The site examined here, on an N-acetyltransferase domain-containing protein, posed a problem of mixed chemistry. Aromatic and aliphatic side chains lay among acidic and basic ones, so a binder had to cover nonpolar surface while accommodating charges of both signs. Variants of a 63-residue minibinder were ranked against this site, each candidate being compared with the incumbent, the best design up to that point. All structures and effects on binding described here were computed by a predictive model, and none was measured at the bench.

Target sequence: MSLQLLRASDLDLPYARDLTRKGMLRYYCDFDLLWQDEAFDQGWGWREQWRVMDDDRRVGFCSLSQDMRALYIRELHISEEFQGQGVGTWVLRELNTWAGQRRLPWMRLTVFKTNPARQLYLREGFREEGEEECFIRMQRNVR

Starting binder sequence: MPRRHVTVPALPAGDARPGAVLKTRDYVVEVLSVDDGYSARARLYRPDDPDDPVDVRVLDDAA

Here is the predicted structure of the unmutated complex.
Amino acid sequence: MSLQLLRASDLDLPYARDLTRKGMLRYYCDFDLLWQDEAFDQGWGWREQWRVMDDDRRVGFCSLSQDMRALYIRELHISEEFQGQGVGTWVLRELNTWAGQRRLPWMRLTVFKTNPARQLYLREGFREEGEEECFIRMQRNVR
Amino acid sequence: MPRRHVTVPALPAGDARPGAVLKTRDYVVEVLSVDDGYSARARLYRPDDPDDPVDVRVLDDAA
């Protein structure tokens, strides 16, 4: 694997929306939430969007934002074909490097409390900081 | 808690600015302030009843 994070454009929006819906719709259904494509699309321009590339193949994407305290991971999704190969771990470690370069002390995210990705975040040094509704708030120190 | 809470999935609550508007088929959400990177305060109303807004706390999407 030769992984890179490259800046996404609006041409990546349909891919990102469809990948996110496929990965998350089960949780929306479980918690009686309504998925709306137009809400995803309207938020696209408010975030820093990155493609995850393995050579010339798009294997996933992540959405980021930040404030003065933290780099926030708003979305992190890997295409099903490439799951279970350490791509998510690689992305999290790259983002820790970026957060350090940006002089941010924390990385933060929210995860559905039933999503097994919670275990990936725990293994990568995130700690659970609170629960609100169906979500768990997690953060880790940037090293 | 001083206000009602709602979850509006896919709303980038921590990324919105005061005055930002997200419109869906069912709801309009107007951001009043961003509390932290996890949530925002907003007015929520139906598109066909804009004169009856509810103050809500909006939570961000999950990774």

## Candidate 1: A16I + R25N + G37N

Predicted affinity was lower with A16I + R25N + G37N. Neither this candidate nor the starting design could be placed reliably on the target, so no contact explained the effect of these loop substitutions.

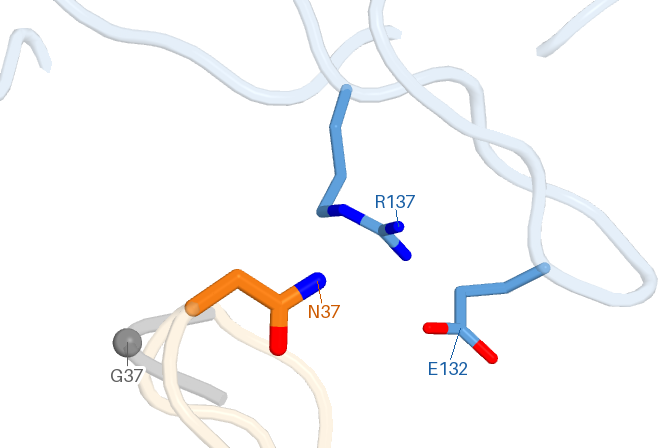
G37N near target Glu132 and Arg137, with the old binder laid onto the new pose, the old residue gray, the new one orange and target residues blue. Dashes in these pictures mark polar contacts in a single prediction; the text counts only contacts that most of the models share.

## Candidate 2: Y38H

Y38H was computed to be unfavorable. Histidine put a smaller, more polar ring into a binder loop, but the binding geometry remained too uncertain to show why that mattered.

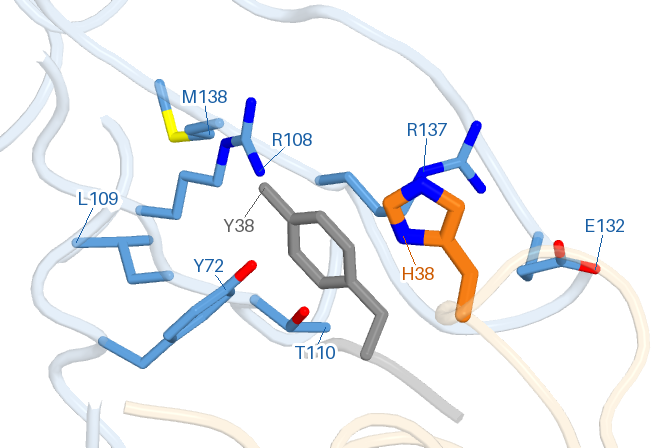
Y38H among target residues including Tyr72, Arg108 and Arg137.

## Candidate 3: R25L + D61F

R25L + D61F left predicted affinity about the same. Exchanging these charged loop residues for hydrophobic ones produced no dependable pose, and the starting design remained the incumbent.

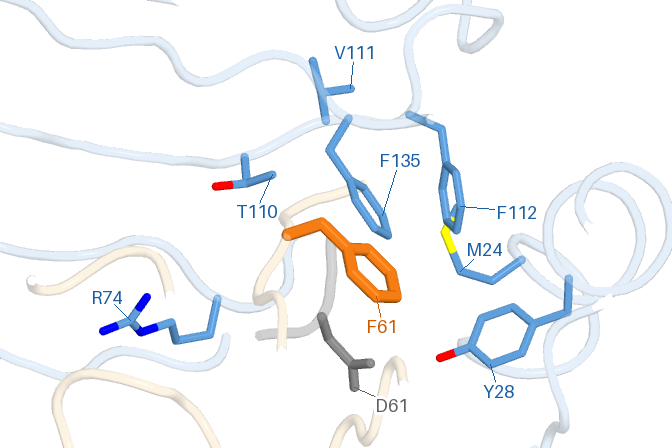
D61F with target residues including Tyr28, Phe112 and Phe135.

## Candidate 4: A20F

The predicted effect of A20F was roughly neutral. The binder could now be positioned, with its loop residue Phe20 resting against target Trp46, but this aromatic pairing brought no clear advantage and was not retained.

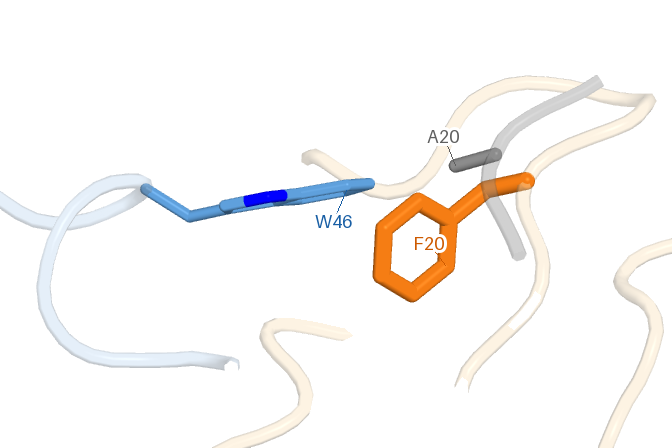
A20F beside target Trp46.

## Candidate 5: R57E

With R57E, predicted affinity increased, and the candidate became the incumbent. Unlike the starting design it had a defined pose, in which Glu57, on the binder's fifth strand, only grazed target Arg137. Relief of repulsion between the arginines may have helped in this background, although so slight a contact did not establish a need for glutamate.

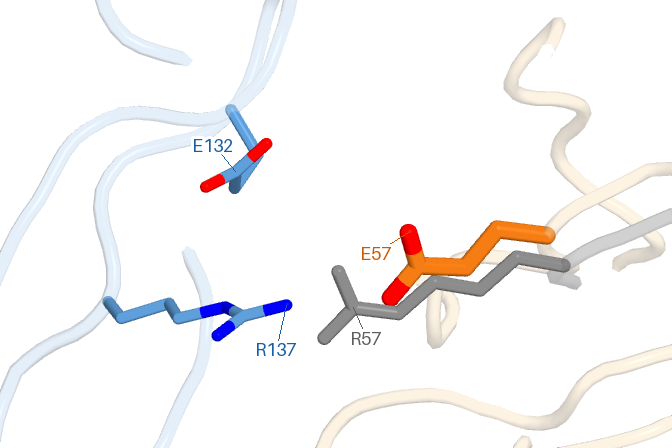
R57E near target Glu132 and Arg137.

## Candidate 6: A10V + D15R + D26N

The modelled interaction became far weaker with A10V + D15R + D26N, and the defined pose was lost. In the incumbent, binder Ala10 had lain against target Ala39 and Phe40, and binder Asp26 had hydrogen-bonded to target Gln36. Binder Asp15 had formed salt bridges with target Arg47 and Arg74 and a hydrogen bond to Ser65. An arginine facing that basic patch was plausibly repelled, but its effect was not isolated.

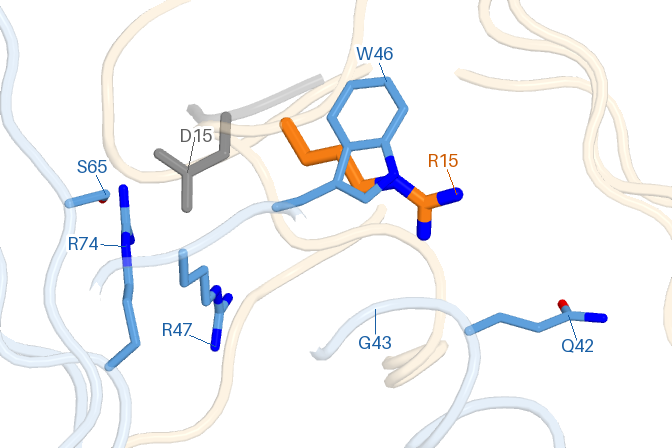
D15R with target residues including Arg47, Ser65 and Arg74.

## Candidate 7: H5R + L11F + T24Y

H5R + L11F + T24Y gave higher predicted affinity and was carried forward. Binder His5 had hydrogen-bonded to target Glu133, whereas Arg5 formed a salt bridge with Glu132. Binder Phe11 lay against target Trp46, as leucine had. Binder Tyr24 still touched target Gln36, but lost threonine's hydrogen bond to it and the contact with Glu38. Neighboring contacts also shifted, and no single substitution could be credited.

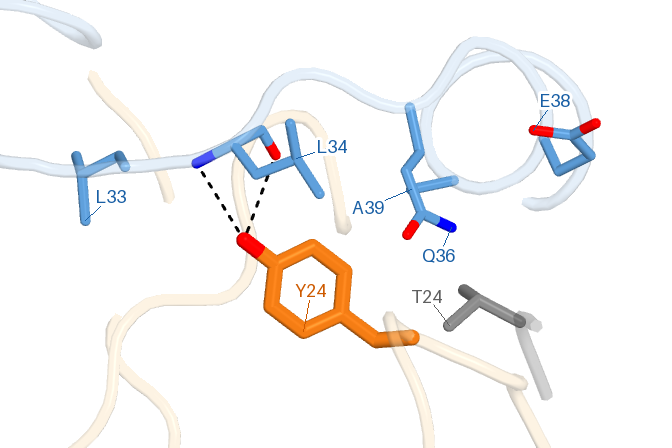
T24Y near target Leu34, Gln36 and Glu38.

## Candidate 8: P9L

Predicted affinity decreased with P9L. Pro9, in the binder's first strand, had nestled against target Tyr28, Leu33 and Leu34. Leucine gave up Leu34 and reached Phe112 and Phe135, while binder Thr7, Phe11 and Pro12 each lost packing. The larger, more flexible residue may have displaced the surrounding segment.

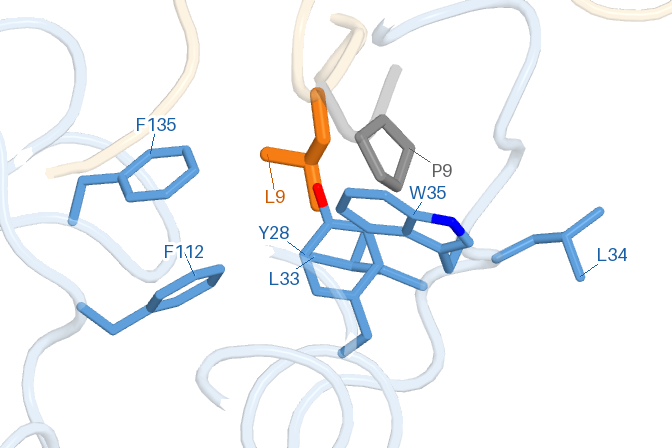
P9L among target residues including Tyr28, Leu33, Phe112 and Phe135.

## Candidate 9: R17P

R17P had a positive predicted effect and entered the incumbent. Both the old and the new loop residue lay against target Trp46, and binder Asp15 gained packing against target Arg47. Proline may have stiffened the loop while offering a compact nonpolar ring to the indole.

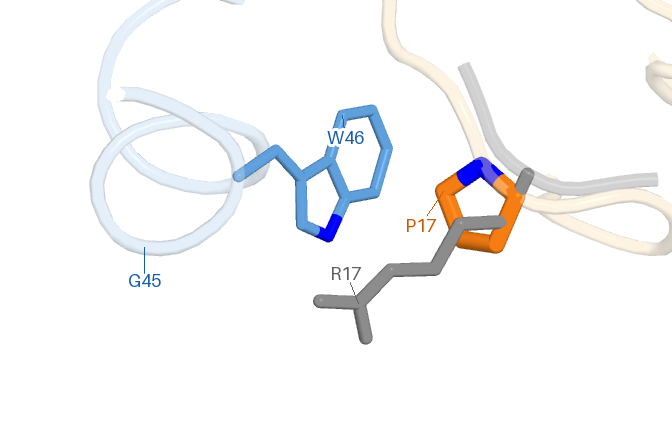
R17P beside target Gly45 and Trp46.

## Candidate 10: F11L + E57R

The modelled interaction grew stronger with F11L + E57R, and both returns to the starting residues were kept. Binder Phe11 had packed against target Ala39 and Trp46, whereas Leu11 merely brushed Gln36 and Ala39. Binder Glu57 had by now no persistent partner, while Arg57 formed a salt bridge with target Glu132 despite lying near Arg137. These competing charges suggested that the preference at position 57 depended on context, although the gain could also have come from F11L.

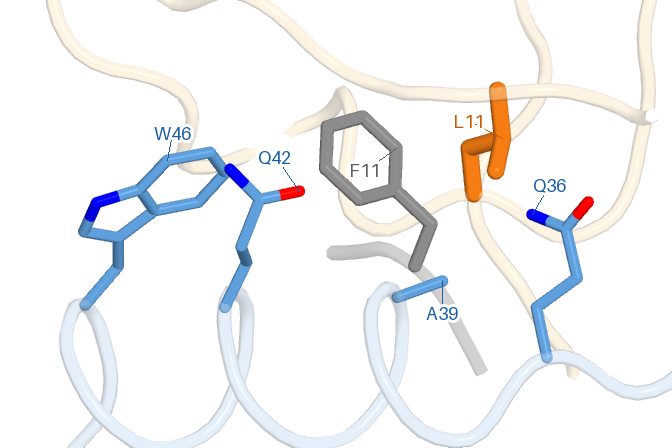
F11L with target Gln36, Ala39, Gln42 and Trp46.

## Candidate 11: Y24F

Predicted affinity was essentially unchanged by Y24F, which was not adopted. Either ring made only glancing contact with target Gln36 from the binder's second strand, suggesting that the hydroxyl contributed little.

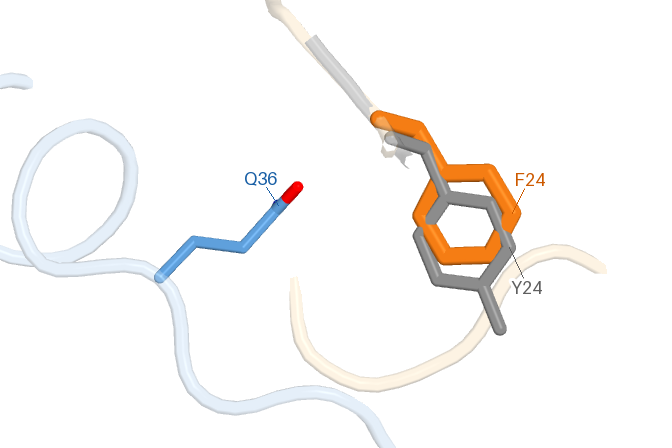
Y24F beside target Gln36.

## Candidate 12: R5N + D15T + K23Q

R5N + D15T + K23Q was computed to be strongly unfavorable. Binder Asn5 hydrogen-bonded to target Glu132 and Glu133, where Arg5 no longer had a stable contact, and the backbone hydrogen bond from binder position 23 moved from target Gln36 to Gln42. Binder Thr15 touched target Trp46 and Arg47 but lacked aspartate's salt bridges and its hydrogen bond to Ser65. Loss of the carboxylate was a likely cause, consistent with candidate 6, though again it was not tested alone.

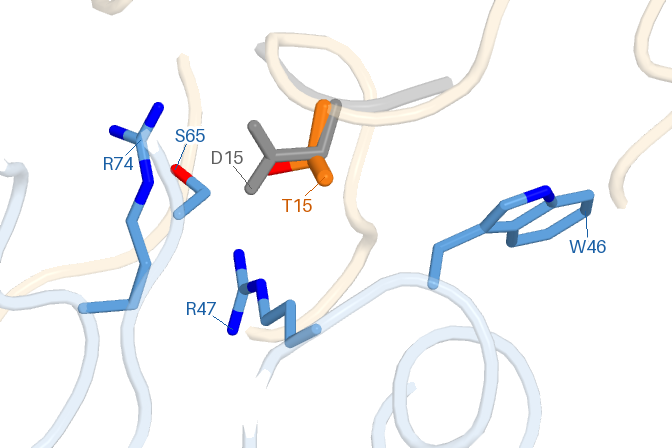
D15T with target Trp46, Arg47, Ser65 and Arg74.

## Candidate 13: A63E

Predicted affinity was far lower with A63E. The binder's terminal Ala63 had made a main-chain hydrogen bond with the backbone of target Thr110. Glutamate lost that bond and pressed against target Glu75, so repulsion and added bulk probably unseated the terminus.

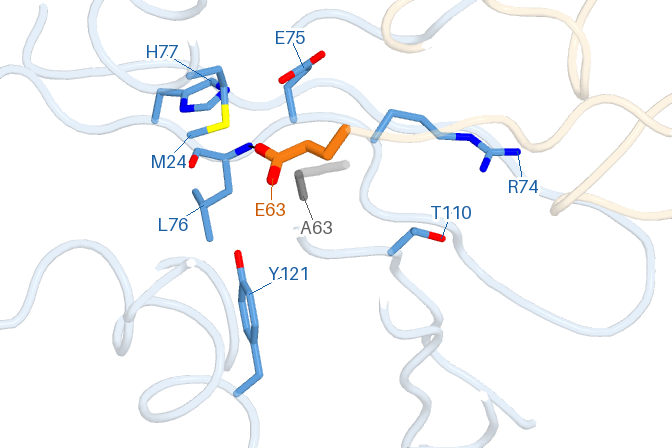
A63E among target residues including Glu75, His77 and Thr110.

## Candidate 14: D36E

D36E made little difference to the modelled interaction, and the incumbent stood. Binder Asp36 had lain at the edge of contact with target Arg137, while Glu36 made a backbone hydrogen bond to Tyr72. Binder Asp15 gained a hydrogen bond to target Trp46 but lost its salt bridge with Arg74, so the changes may have offset one another.

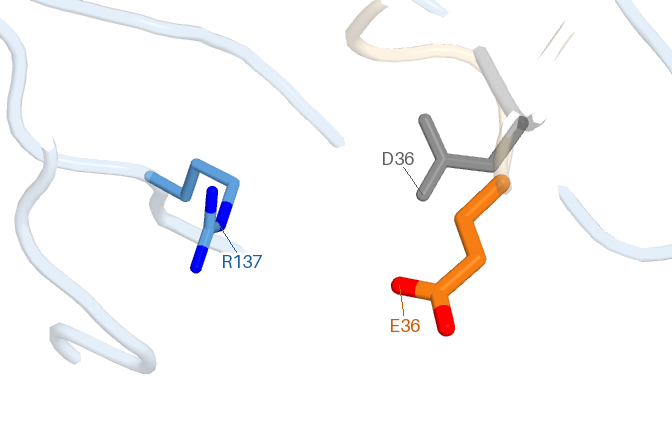
D36E near target Arg137.

## Candidate 15: D61G

D61G was computed to be favorable and was retained. Binder Asp61 had hydrogen-bonded to target Tyr28 but sat close to the like-charged Glu75, whereas glycine only skimmed Thr110 and Phe135. Removing the repulsion plausibly outweighed losing the hydrogen bond, and added flexibility may have helped the tail settle. Binder Asp15 also gave up its salt bridge with target Arg74, which thus appeared dispensable.

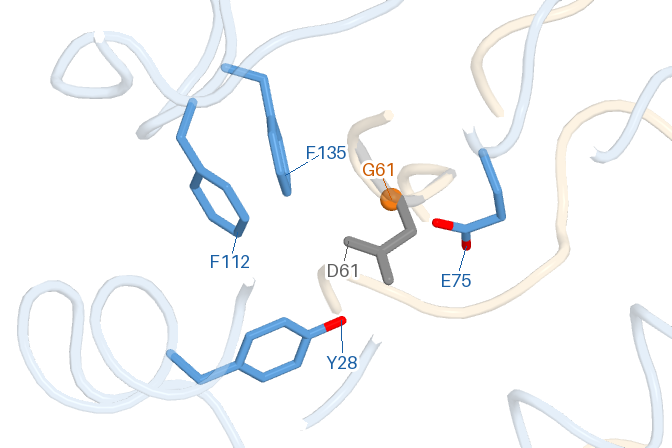
D61G with target Tyr28, Glu75, Phe112 and Phe135.

## Candidate 16: Y24T + Y38F + D60S

The predicted effect of Y24T + Y38F + D60S was negative. Binder Thr24 met target Glu38 in place of tyrosine's faint contacts with Leu34 and Gln36. Binder Phe38 preserved the packing against target Tyr72, Arg108 and Arg137 and extended it to Leu109 and Thr110. Binder Ser60, however, lost aspartate's salt bridges with target Arg47 and Arg74, a plausible source of the decline that this combination could not isolate.

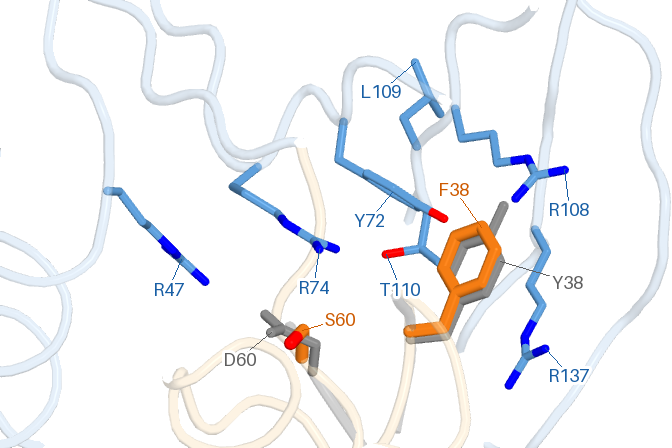
Y38F + D60S with target residues including Arg47, Tyr72, Arg74 and Arg137.

## Candidate 17: D60T

D60T alone weakened the modelled interaction. Binder Thr60 offered a hydrogen bond to target Arg47 in place of the salt bridges with Arg47 and Arg74. Together with the serine variant, this suggested that a neutral hydroxyl could not replace a negative charge beside these arginines.

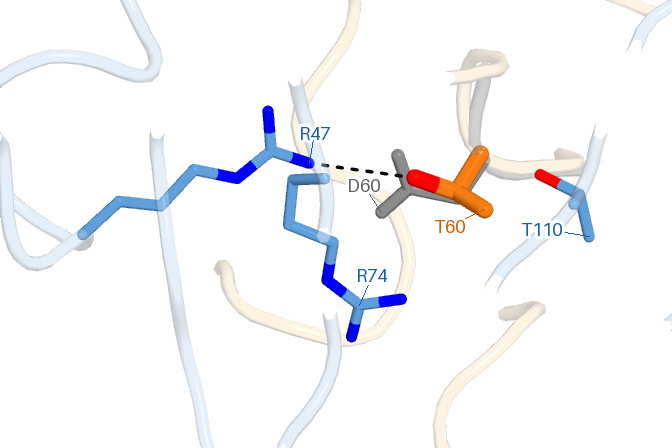
D60T near target Arg47, Arg74 and Thr110.

## Candidate 18: P12N

Predicted affinity decreased sharply with P12N. Binder Pro12 had fitted against Ala39, Gly43 and Trp46 on a target helix, whereas asparagine touched and hydrogen-bonded to target Arg47. Binder Ala10 also lost contact with target Tyr28. The polar contact apparently did not compensate for proline's nonpolar fit and its restraint of the loop.

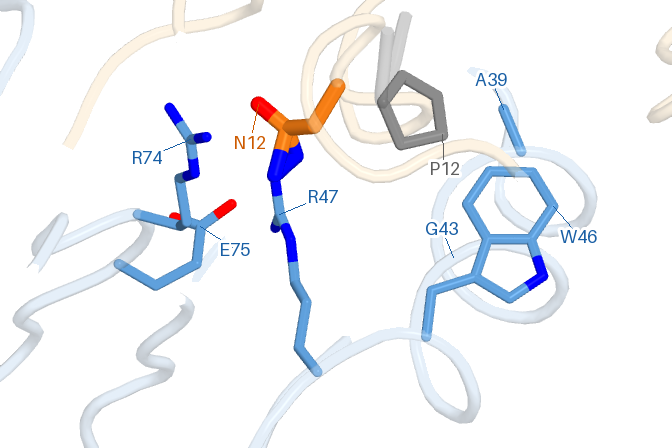
P12N with target residues including Ala39, Gly43, Trp46 and Arg47.

## The final design and the preferences of the site

Candidate 15 was the best design overall, with far higher predicted affinity than the start and a confidently modelled interface. It carried H5R + R17P + T24Y + D61G, positions 11 and 57 having reverted.

Final binder sequence: MPRRRVTVPALPAGDAPPGAVLKYRDYVVEVLSVDDGYSARARLYRPDDPDDPVDVRVLDGAA

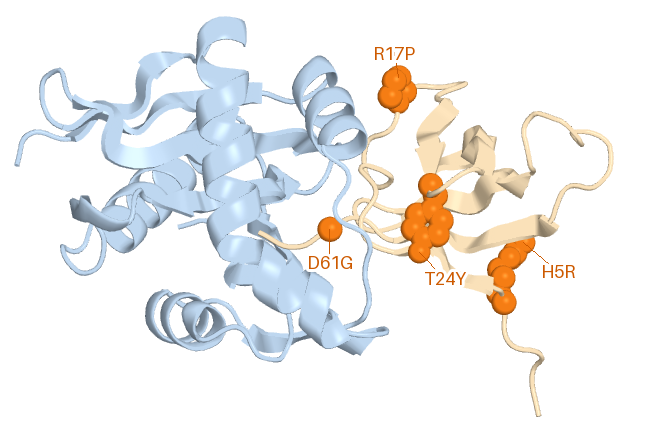
The whole final complex, with the target pale blue, the binder pale orange and side chains that differ from the start as orange spheres.

The predictions favored aspartate at binder positions 15 and 60, facing the basic patch of target Arg47 and Arg74. The evidence was direct for Asp60 and came only from combined substitutions for Asp15. They also favored compact, rigid, nonpolar residues on the hydrophobic surfaces: binder Pro12 and Pro17 against target Trp46, and binder Pro9 against target Leu33 and Phe135. Binder Tyr38 lay against target Tyr72, Arg108 and Arg137 and was preferred to histidine, although that comparison lacked a reliable pose.

At the binder's tail, the predictions favored small, uncharged residues, with Gly61 avoiding repulsion from target Glu75 and Ala63 pairing with the backbone of target Thr110. Binder positions 20, 24 and 36 tolerated the single substitutions tried. The changes to avoid, on this computed evidence, were acidic side chains near target Glu75, loss of the carboxylates facing the basic patch, and replacement of binder Pro9 or Pro12 with a bulkier or more polar residue.